The target is an IDEAL domain-containing protein from an unclassified Planomicrobium, or possibly one domain of it.

Target sequence: MKEEGAMRSWAEELELENQLYTSQLNHFERNRAELNLKKLILTEIMVSHRDDSTYNSETFKAHFRLDQIAAKLKHLQSEEQVKMEEELLQKLYYNTLVLDRIKTISR

Starting nanobody, numbered sequentially along the chain: DVQLVESGGGLVQAGGSLRLSCAASGFTFSDYIMYWGRQAPGKGREWVSGITPSGRIKAYASSVKGRFTISRDNAKNTLYLQMNNLKPEDTALYYCVKNAYSSSDSSRSGSGYDYWGQGTQVTVSS

Structure prediction before any mutation:
């Protein structure tokens, strides 16, 4: 009886962890997609206005912080970031394996 | 209704290759982390590989790393497993697995279960 309640409490903890890991993975993917789209749009405008005498590309880049967007995107694509996300995916799998076993025992 | 239909299994000699496919329907495939799992005769379920919604991040069990490659085609709602240098120990029923949590709203509690397909048999002869 106490052991069954403890297993339910542990299962709830693992489920919350998996919700967090999934949320983190999804957030990184959305952030990369958003930054890629921002970079694409800003770059496209810079190309289309390169011959416009009323347009200054350095002022435009500074206003939208294009260098900061590019730096954040480079970090999100780095090998260190990929390894960290691989570890999150493995943690999610390990918790799912234990959750499946707990649910099978509890019926 | 969620459906996962695996195919591409069969009989192959050790050292050979197979490509498994999983056709998905009844959910927004591109929003979900997907897995391959397997179950050998007389053994418990084993996780083989997983892949994020975009396909950018992939993970593998140590027993298959370097030989198996997971991939997905979100336009075709299809998950793949390329299996190279197959060994008799890879003999199992292989399952496509859908994660319970969507990328569009991961703040919701886990109200659903991982969904498992019916599986496709892979048999590796020595």
């Amino acid at each position: 009886m106490k052991e069954e309640g403890a297993m339910r409490s542990w299962a709830e903890e693992l489920e919350l962890e998996n919700q967090l890991y999934t949320s983190q993975l999804n957030h990184f993917e959305r952030n990369r997609a958003e930054l890629n789209l921002k970079k694409l749009i800003l770059t496209e405008i810079m190309v289309s206005h390169r011959d416009d005498s009323t347009y200054n590309s350095e002022t435009f880049k500074a206003h939208f912080r294009l260098d900061q967007i590019a730096a954040k995107l480079k970090h999100l694509q780095s090998e260190e970031q990929v390894k960290m996300e691989e570890e999150l995916l493995q943690k999610l799998y390990y918790n799912t394996l234990v959750l499946d076993r707990i649910k099978t025992i509890s019926r | 209704d969620v459906q996962l239909v695996e195919s591409g299994g069969g009989l192959v000699q050790a050292g050979g290759s197979l490509r498994l496919s999983c056709a998905a329907s009844g959910f927004t495939f591109s929003d979900y982390i997907m897995y391959w799992g397997r179950q050998a005769p007389g053994k418990g379920r084993e996780w083989v590989s997983g892949i994020t919604p975009s396909g950018r991040i992939k993970a593998y069990a140590s027993s298959v790393k370097g030989r198996f490659t997971i991939s997905r085609d979100n336009a075709k709602n299809t998950l793949y497993l390329q299996m190279n240098n197959l060994k008799p120990e890879d003999t199992a029923l292989y399952y496509c697995v859908k994660n319970a949590y969507s990328s569009s709203d991961s703040s919701r509690s886990g109200s659903g279960y991982d969904y498992w397909g019916q599986g496709t048999q892979v048999t590796v002869s020595s």

Every structure and effect described here is computed by a model, not measured.

What does I57->K do in the nanobody's CDR2? The starting design has no reliable pose, so I57 has no known partners.

Prediction: The change is deleterious, and the starting design remains the current lead. The variant has no dependable pose either, so contacts cannot explain the drop.

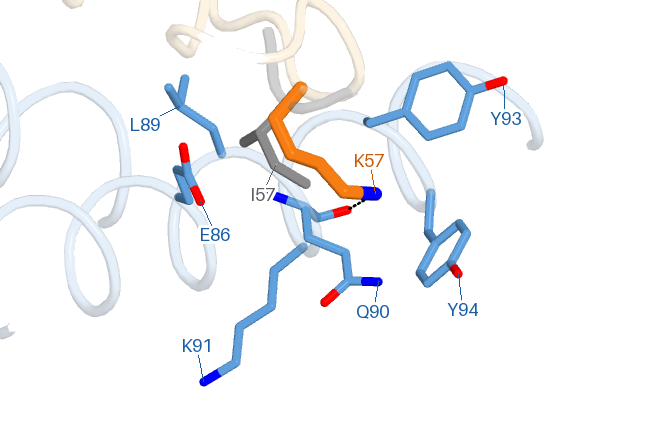
I57->K, with the old binder laid onto the new pose near target E86, L89, Q90 and Y93; in close-ups the old side chain is gray, the new one orange and target residues blue. Each close-up shows one of several predicted models, with close polar atoms joined by dashes; only those that persist from model to model count as bonds in the text.

What happens when R56->S in CDR2 is paired with N99->V in CDR3? Neither original residue has contacts that can be trusted.

Prediction: The pair is predicted to boost binding and becomes the current lead. A defined pose emerges, with S56 hydrogen bonding to target E29 and R32 and V99 resting against target L92. Serine may suit R32 better than a like-charged arginine, and valine offers L92 a nonpolar partner, but neither change can be credited alone.

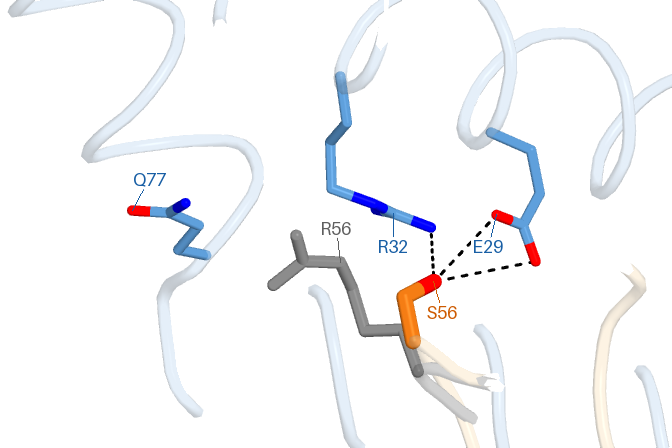
R56->S, with target E29, R32 and Q77.

How does G50->S fare in CDR2, where the glycine only grazes target L89?

Prediction: The variant is predicted to bind worse and is dropped. Its pose becomes uncertain. There may be little room for a polar side chain beside the leucine.

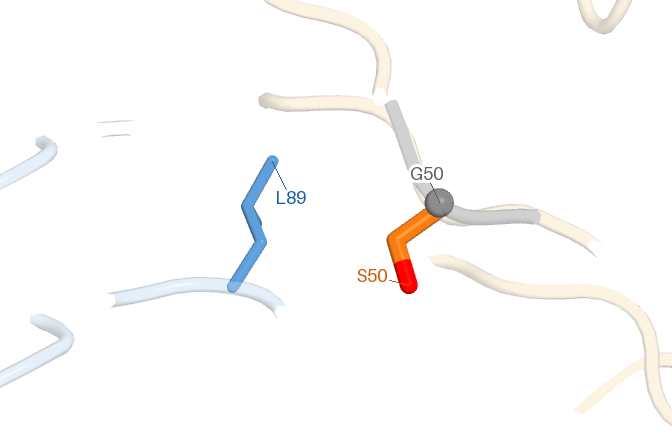
G50->S, with target L89.

What about D114->P, at a CDR3 residue lying against target T96?

Prediction: The change is predicted to be neutral and is not kept. Proline still touches T96, and binder Y113 gains contact with target K103. The aspartate's charge seems dispensable.

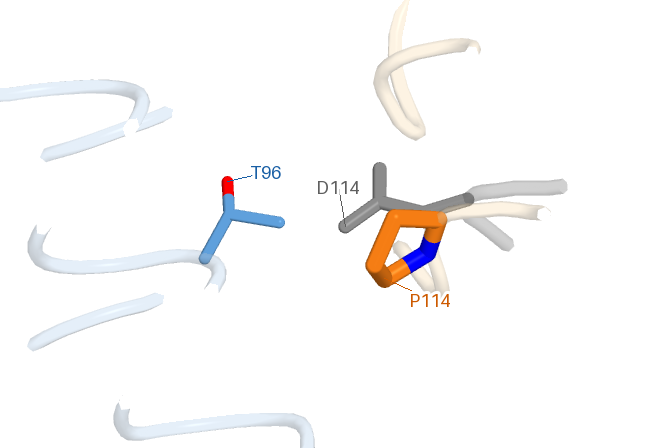
D114->P, with target T96.

What is the effect of I57->S, now that the isoleucine sits against target R32, V82, E85, E86 and L89?

Prediction: Predicted affinity falls, so I57 stays. Serine hydrogen bonds to E85 but touches none of the other partners, and binder S56 loses its bond to target E29. The new polar contact probably cannot replace broad packing against V82, L89 and the carbon stems of the charged residues.

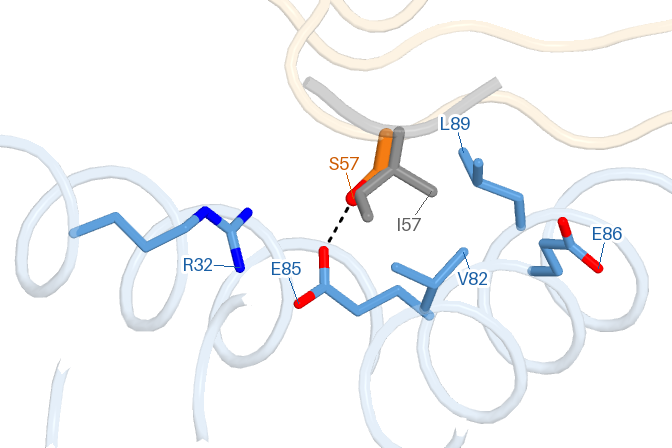
I57->S, with target R32, V82, E85, E86 and L89.

And I57->R, in that same patch of nonpolar and charged target residues?

Prediction: The change is predicted to be strongly deleterious and is discarded. No reliable pose remains. Despite the nearby glutamates, both positive residues tried here fare poorly, suggesting that the site favors nonpolar packing over charge pairing.

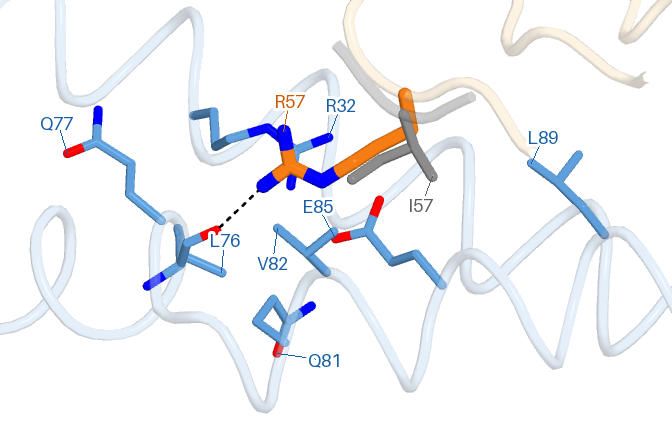
I57->R, with target residues including R32, V82, E85 and L89.

What follows from I33->N in CDR1, where the isoleucine contacts target L89?

Prediction: Predicted binding is about the same, and the current lead stands. Asparagine still reaches L89, although binder Y35 loses target L92 and binder T52 no longer rests on target E29. The position appears to tolerate a polar residue of similar size.

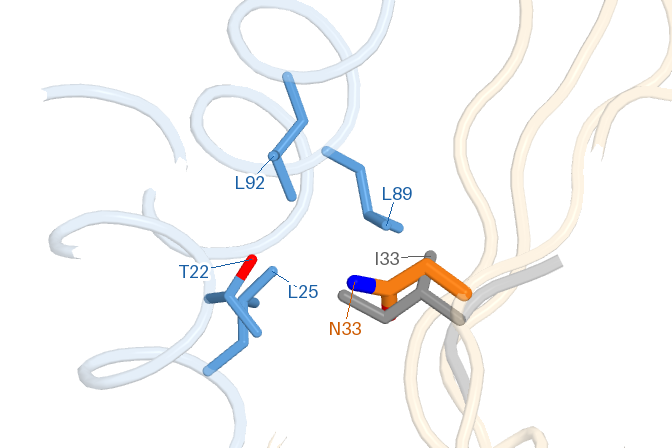
I33->N, with target T22, L25, L89 and L92.

How does Y35->W play out? This CDR1 tyrosine lies against target L89, L92 and Y93 and hydrogen bonds to the backbone of L89.

Prediction: The variant is predicted to bind far worse and is set aside. The model can no longer place the nanobody with confidence. Tryptophan's double ring is plausibly too bulky for the space among these helical residues.

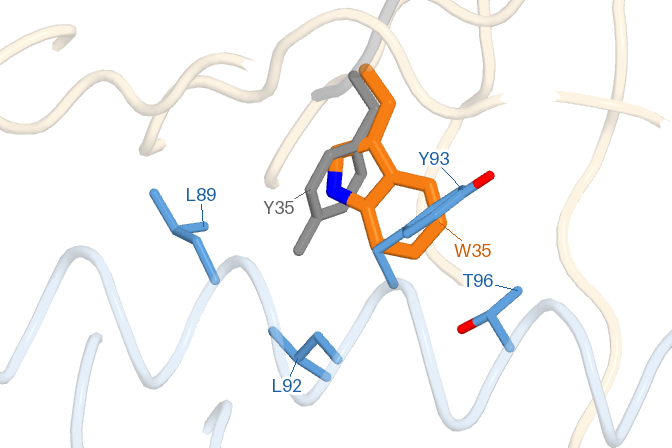
Y35->W, with target L89, L92, Y93 and T96.

What does S54->K bring to CDR2, where the serine hydrogen bonds to target E29?

Prediction: The change is predicted to be beneficial and joins the current lead. K54 packs against E29, and the backbones of binder K54, G55 and S56 all hydrogen bond to it. S56 also gains packing there, while binder T52 loses it. No salt bridge appears, so the gain may come from the loop closing around the glutamate.

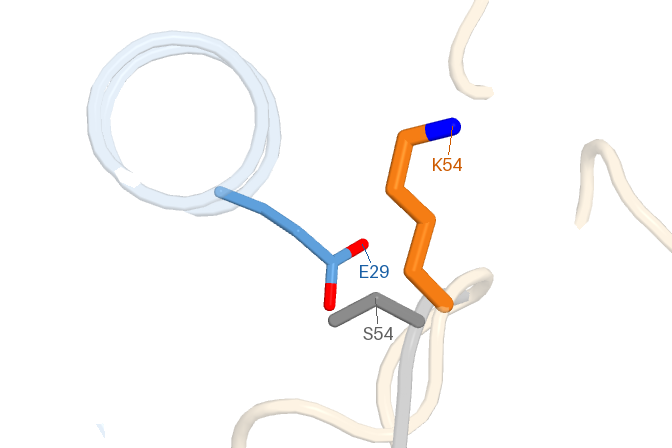
S54->K, with target E29.

What about G55->R next door, where the glycine's backbone binds target E29?

Prediction: The predicted effect is neutral, and G55 is retained. The backbone bond survives, arginine adds no contact, and binder I33 slips off target L92. This position seems to work through its main chain.

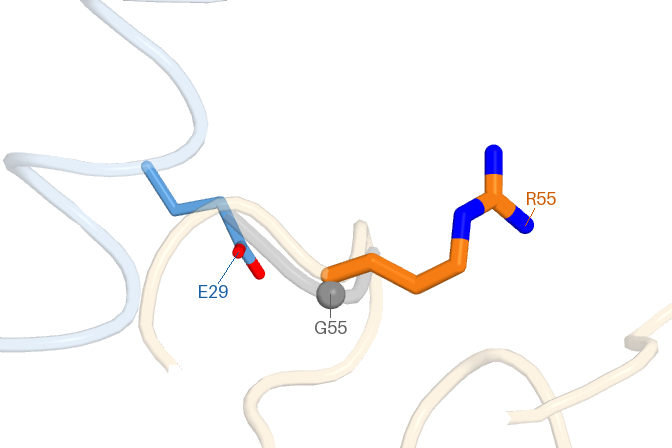
G55->R, with target E29.

What comes of V97->W at the base of CDR3, where the valine only brushes target Y93?

Prediction: Predicted affinity falls sharply, so V97 stays. Tryptophan does pack on Y93, and binder Y35 bonds to that residue's backbone. However, binder I33, Y35 and R45 lose their packing on target L92, L89 and L97 respectively. The large ring probably pushes the helix out of its seat.

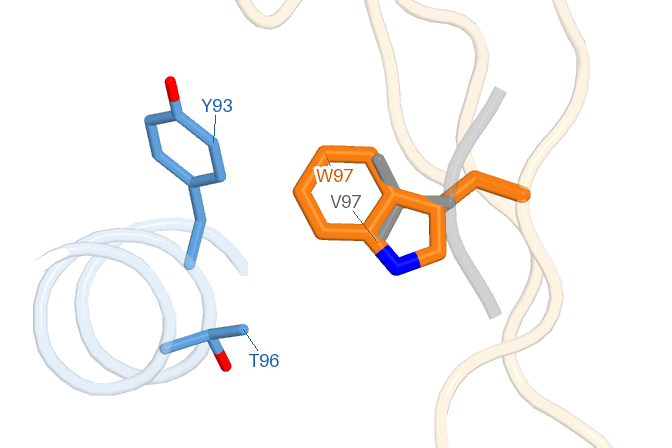
V97->W, with target Y93 and T96.

How does I57->L compare with the isoleucine, which touches target R32, V82, E85, E86 and L89?

Prediction: The variant is predicted to bind about equally well and is not adopted. Leucine keeps every partner except R32. Binder Y95 gains a hydrogen bond to target Y93, while binder T52 loses target L89. Nonpolar character likely matters more here than exact branching.

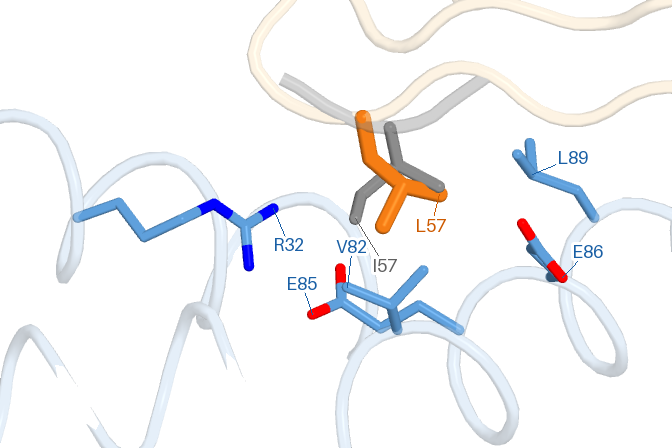
I57->L, with target R32, V82, E85, E86 and L89.

What happens with K54->Y, given that the lysine packs on target E29 and bonds to it through the backbone?

Prediction: Predicted affinity holds steady, and K54 remains. Tyrosine preserves both interactions and also reaches target R30 and A33, while binder V99 gains contact with target L92. Positive charge thus seems unnecessary: lysine and tyrosine may both surpass serine by being long enough to cover E29.

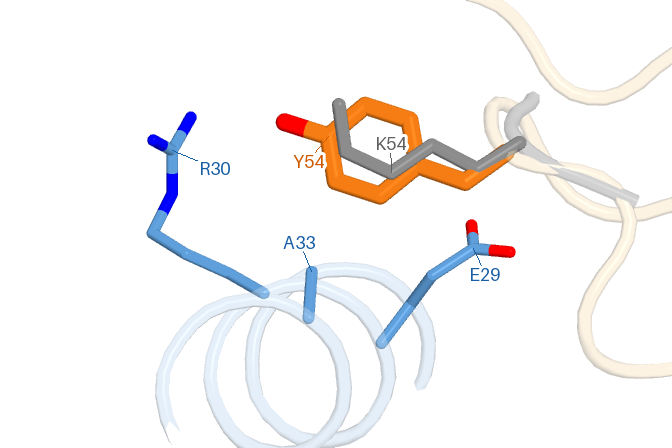
K54->Y, with target E29, R30 and A33.

What does A59->T do in CDR2, where the alanine sits against target E86 and L89?

Prediction: The change is predicted to diminish binding severely and is rejected. Threonine touches the same residues, so the contacts do not explain the loss. A tight fit that excludes a branched, polar side chain is one possibility.

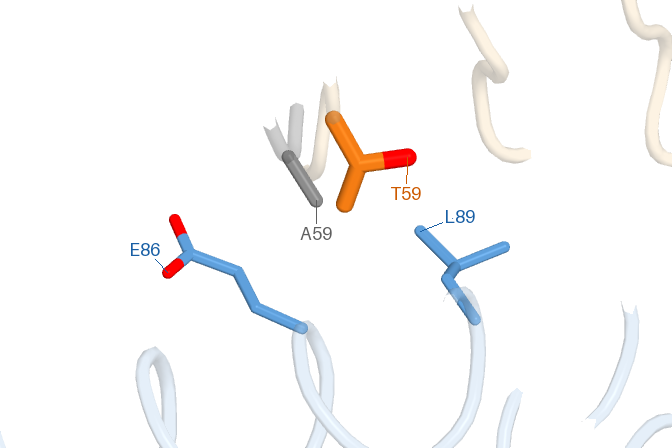
A59->T, with target E86 and L89.

How do G50->E and S106->G act together? G50 lightly touches target L89, and S106 in CDR3 has no consistent partner.

Prediction: The pair is predicted to be highly deleterious, and neither change is kept. The pose is no longer reliable. Crowding at position 50 would fit the earlier serine result, but an effect of glycine on CDR3 cannot be excluded.

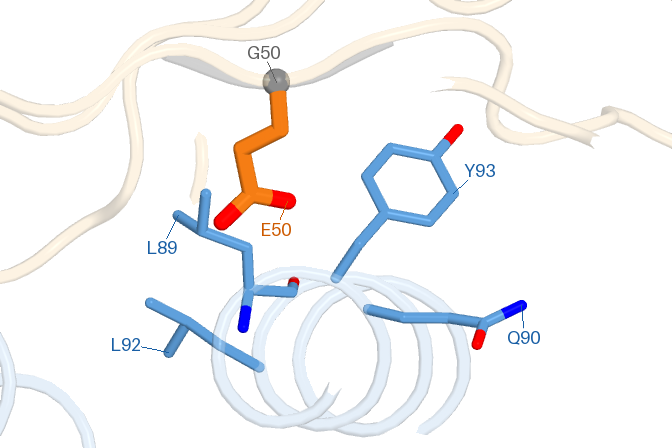
G50->E, with the variant laid onto the earlier design's pose beside target L89, Q90, L92 and Y93.

What is the result of P53->R, at a CDR2 proline that just skims target N26 and E29?

Prediction: The variant is predicted to bind worse, leaving P53 in place. Arginine's backbone gains a hydrogen bond to E29, so contacts alone do not account for the decline. Proline's rigidity may help shape the loop.

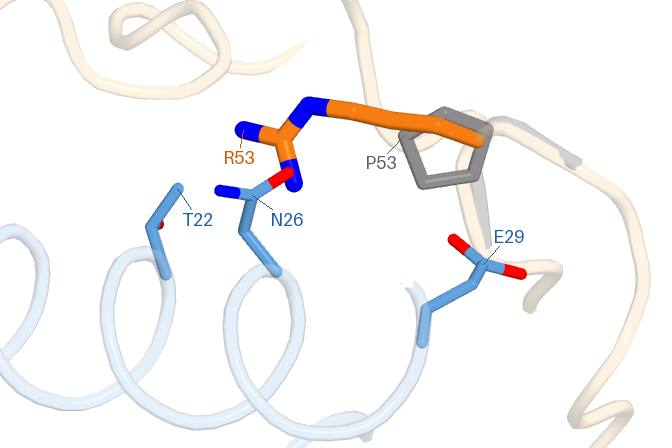
P53->R, with target T22, N26 and E29.

What about Y35->L, replacing the CDR1 ring that contacts target L89, L92 and Y93 and bonds to the L89 backbone?

Prediction: Predicted affinity rises, and this variant becomes the current lead. Leucine touches only Y93, but the framework engages further: the backbones of binder R45 and E46 hydrogen bond to Y93, and binder W47 packs on L89, which binder I57 releases. Given the tryptophan result, a smaller side chain plausibly lets the helix settle closer.

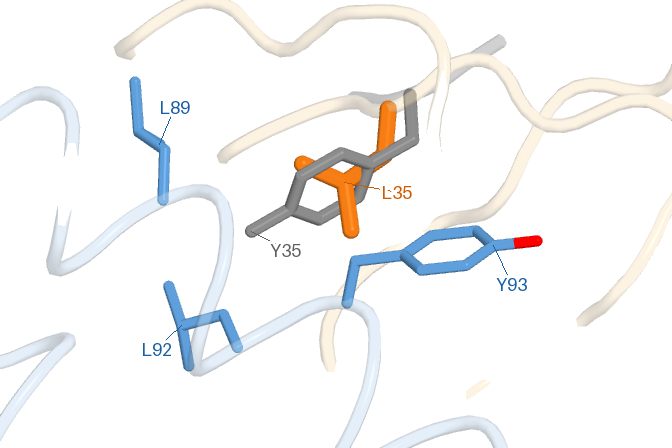
Y35->L, with target L89, L92 and Y93.

How do I57->V and Y101->N fare together? I57 now touches target R32, V82 and E85, while Y101 in CDR3 lies against target N18, Q19 and T22.

Prediction: The combination is predicted to be neutral and is not carried forward. Valine contacts E85 and E86, and asparagine only grazes T22 and N26. Binder S102 picks up target Q19 as binder S103 loses target N26. Both smaller residues seem tolerated, though their separate effects are unknown.

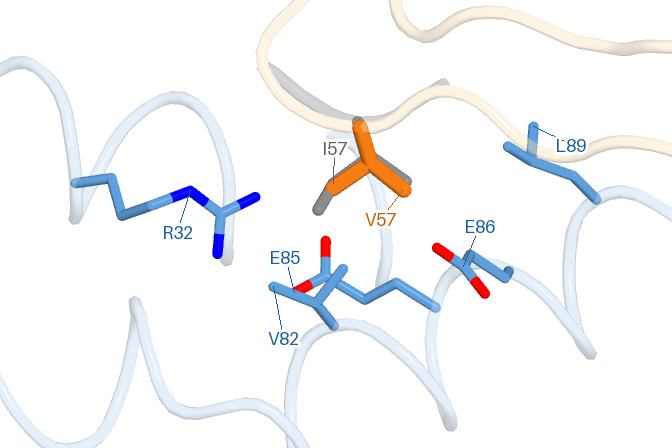
I57->V, with target R32, V82, E85, E86 and L89.

The best design overall carries Y35->L, S54->K, R56->S and N99->V. It has a confidently modelled interface and is predicted to bind far better than the start.

Final sequence: DVQLVESGGGLVQAGGSLRLSCAASGFTFSDYIMLWGRQAPGKGREWVSGITPKGSIKAYASSVKGRFTISRDNAKNTLYLQMNNLKPEDTALYYCVKVAYSSSDSSRSGSGYDYWGQGTQVTVSS

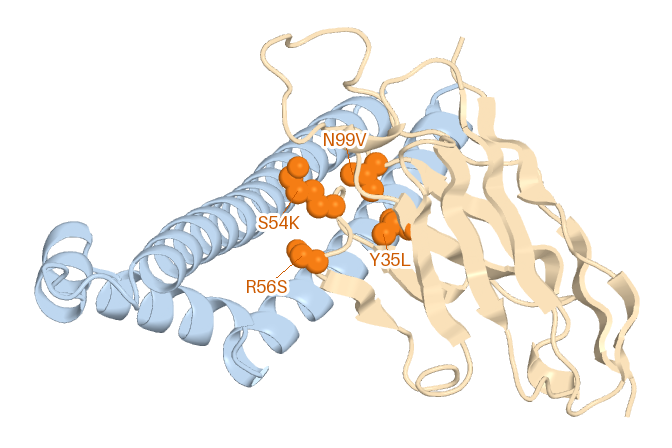
The whole final complex, with the target pale blue, the binder pale orange and side chains that differ from the start as orange spheres.

What does this target want from a binder?

The predictions favor a close fit along the target helix bearing L89, Y93 and L97. Binder L35, W47 and W116 pack around Y93, which also hydrogen bonds with binder R45, E46 and Y95, while R45 forms a salt bridge with target D100. Leucine is favored at binder position 35, and tryptophan is best avoided at both 35 and 97.

On the other helix, target E29 draws hydrogen bonds from binder T52 and the backbone of residues 54 to 56. The predictions favor keeping P53 and placing a long side chain such as lysine or tyrosine at 54. S56, which also bonds to target R32, is supported only together with V99.

Binder position 57 is best filled by an aliphatic residue such as isoleucine or leucine, not serine, lysine or arginine. G50 and A59, both near target L89, are best left small. Positions 33, 55 and 114 tolerate the changes tried. Added contacts alone do not ensure better predicted binding, particularly where extra bulk may crowd the helix.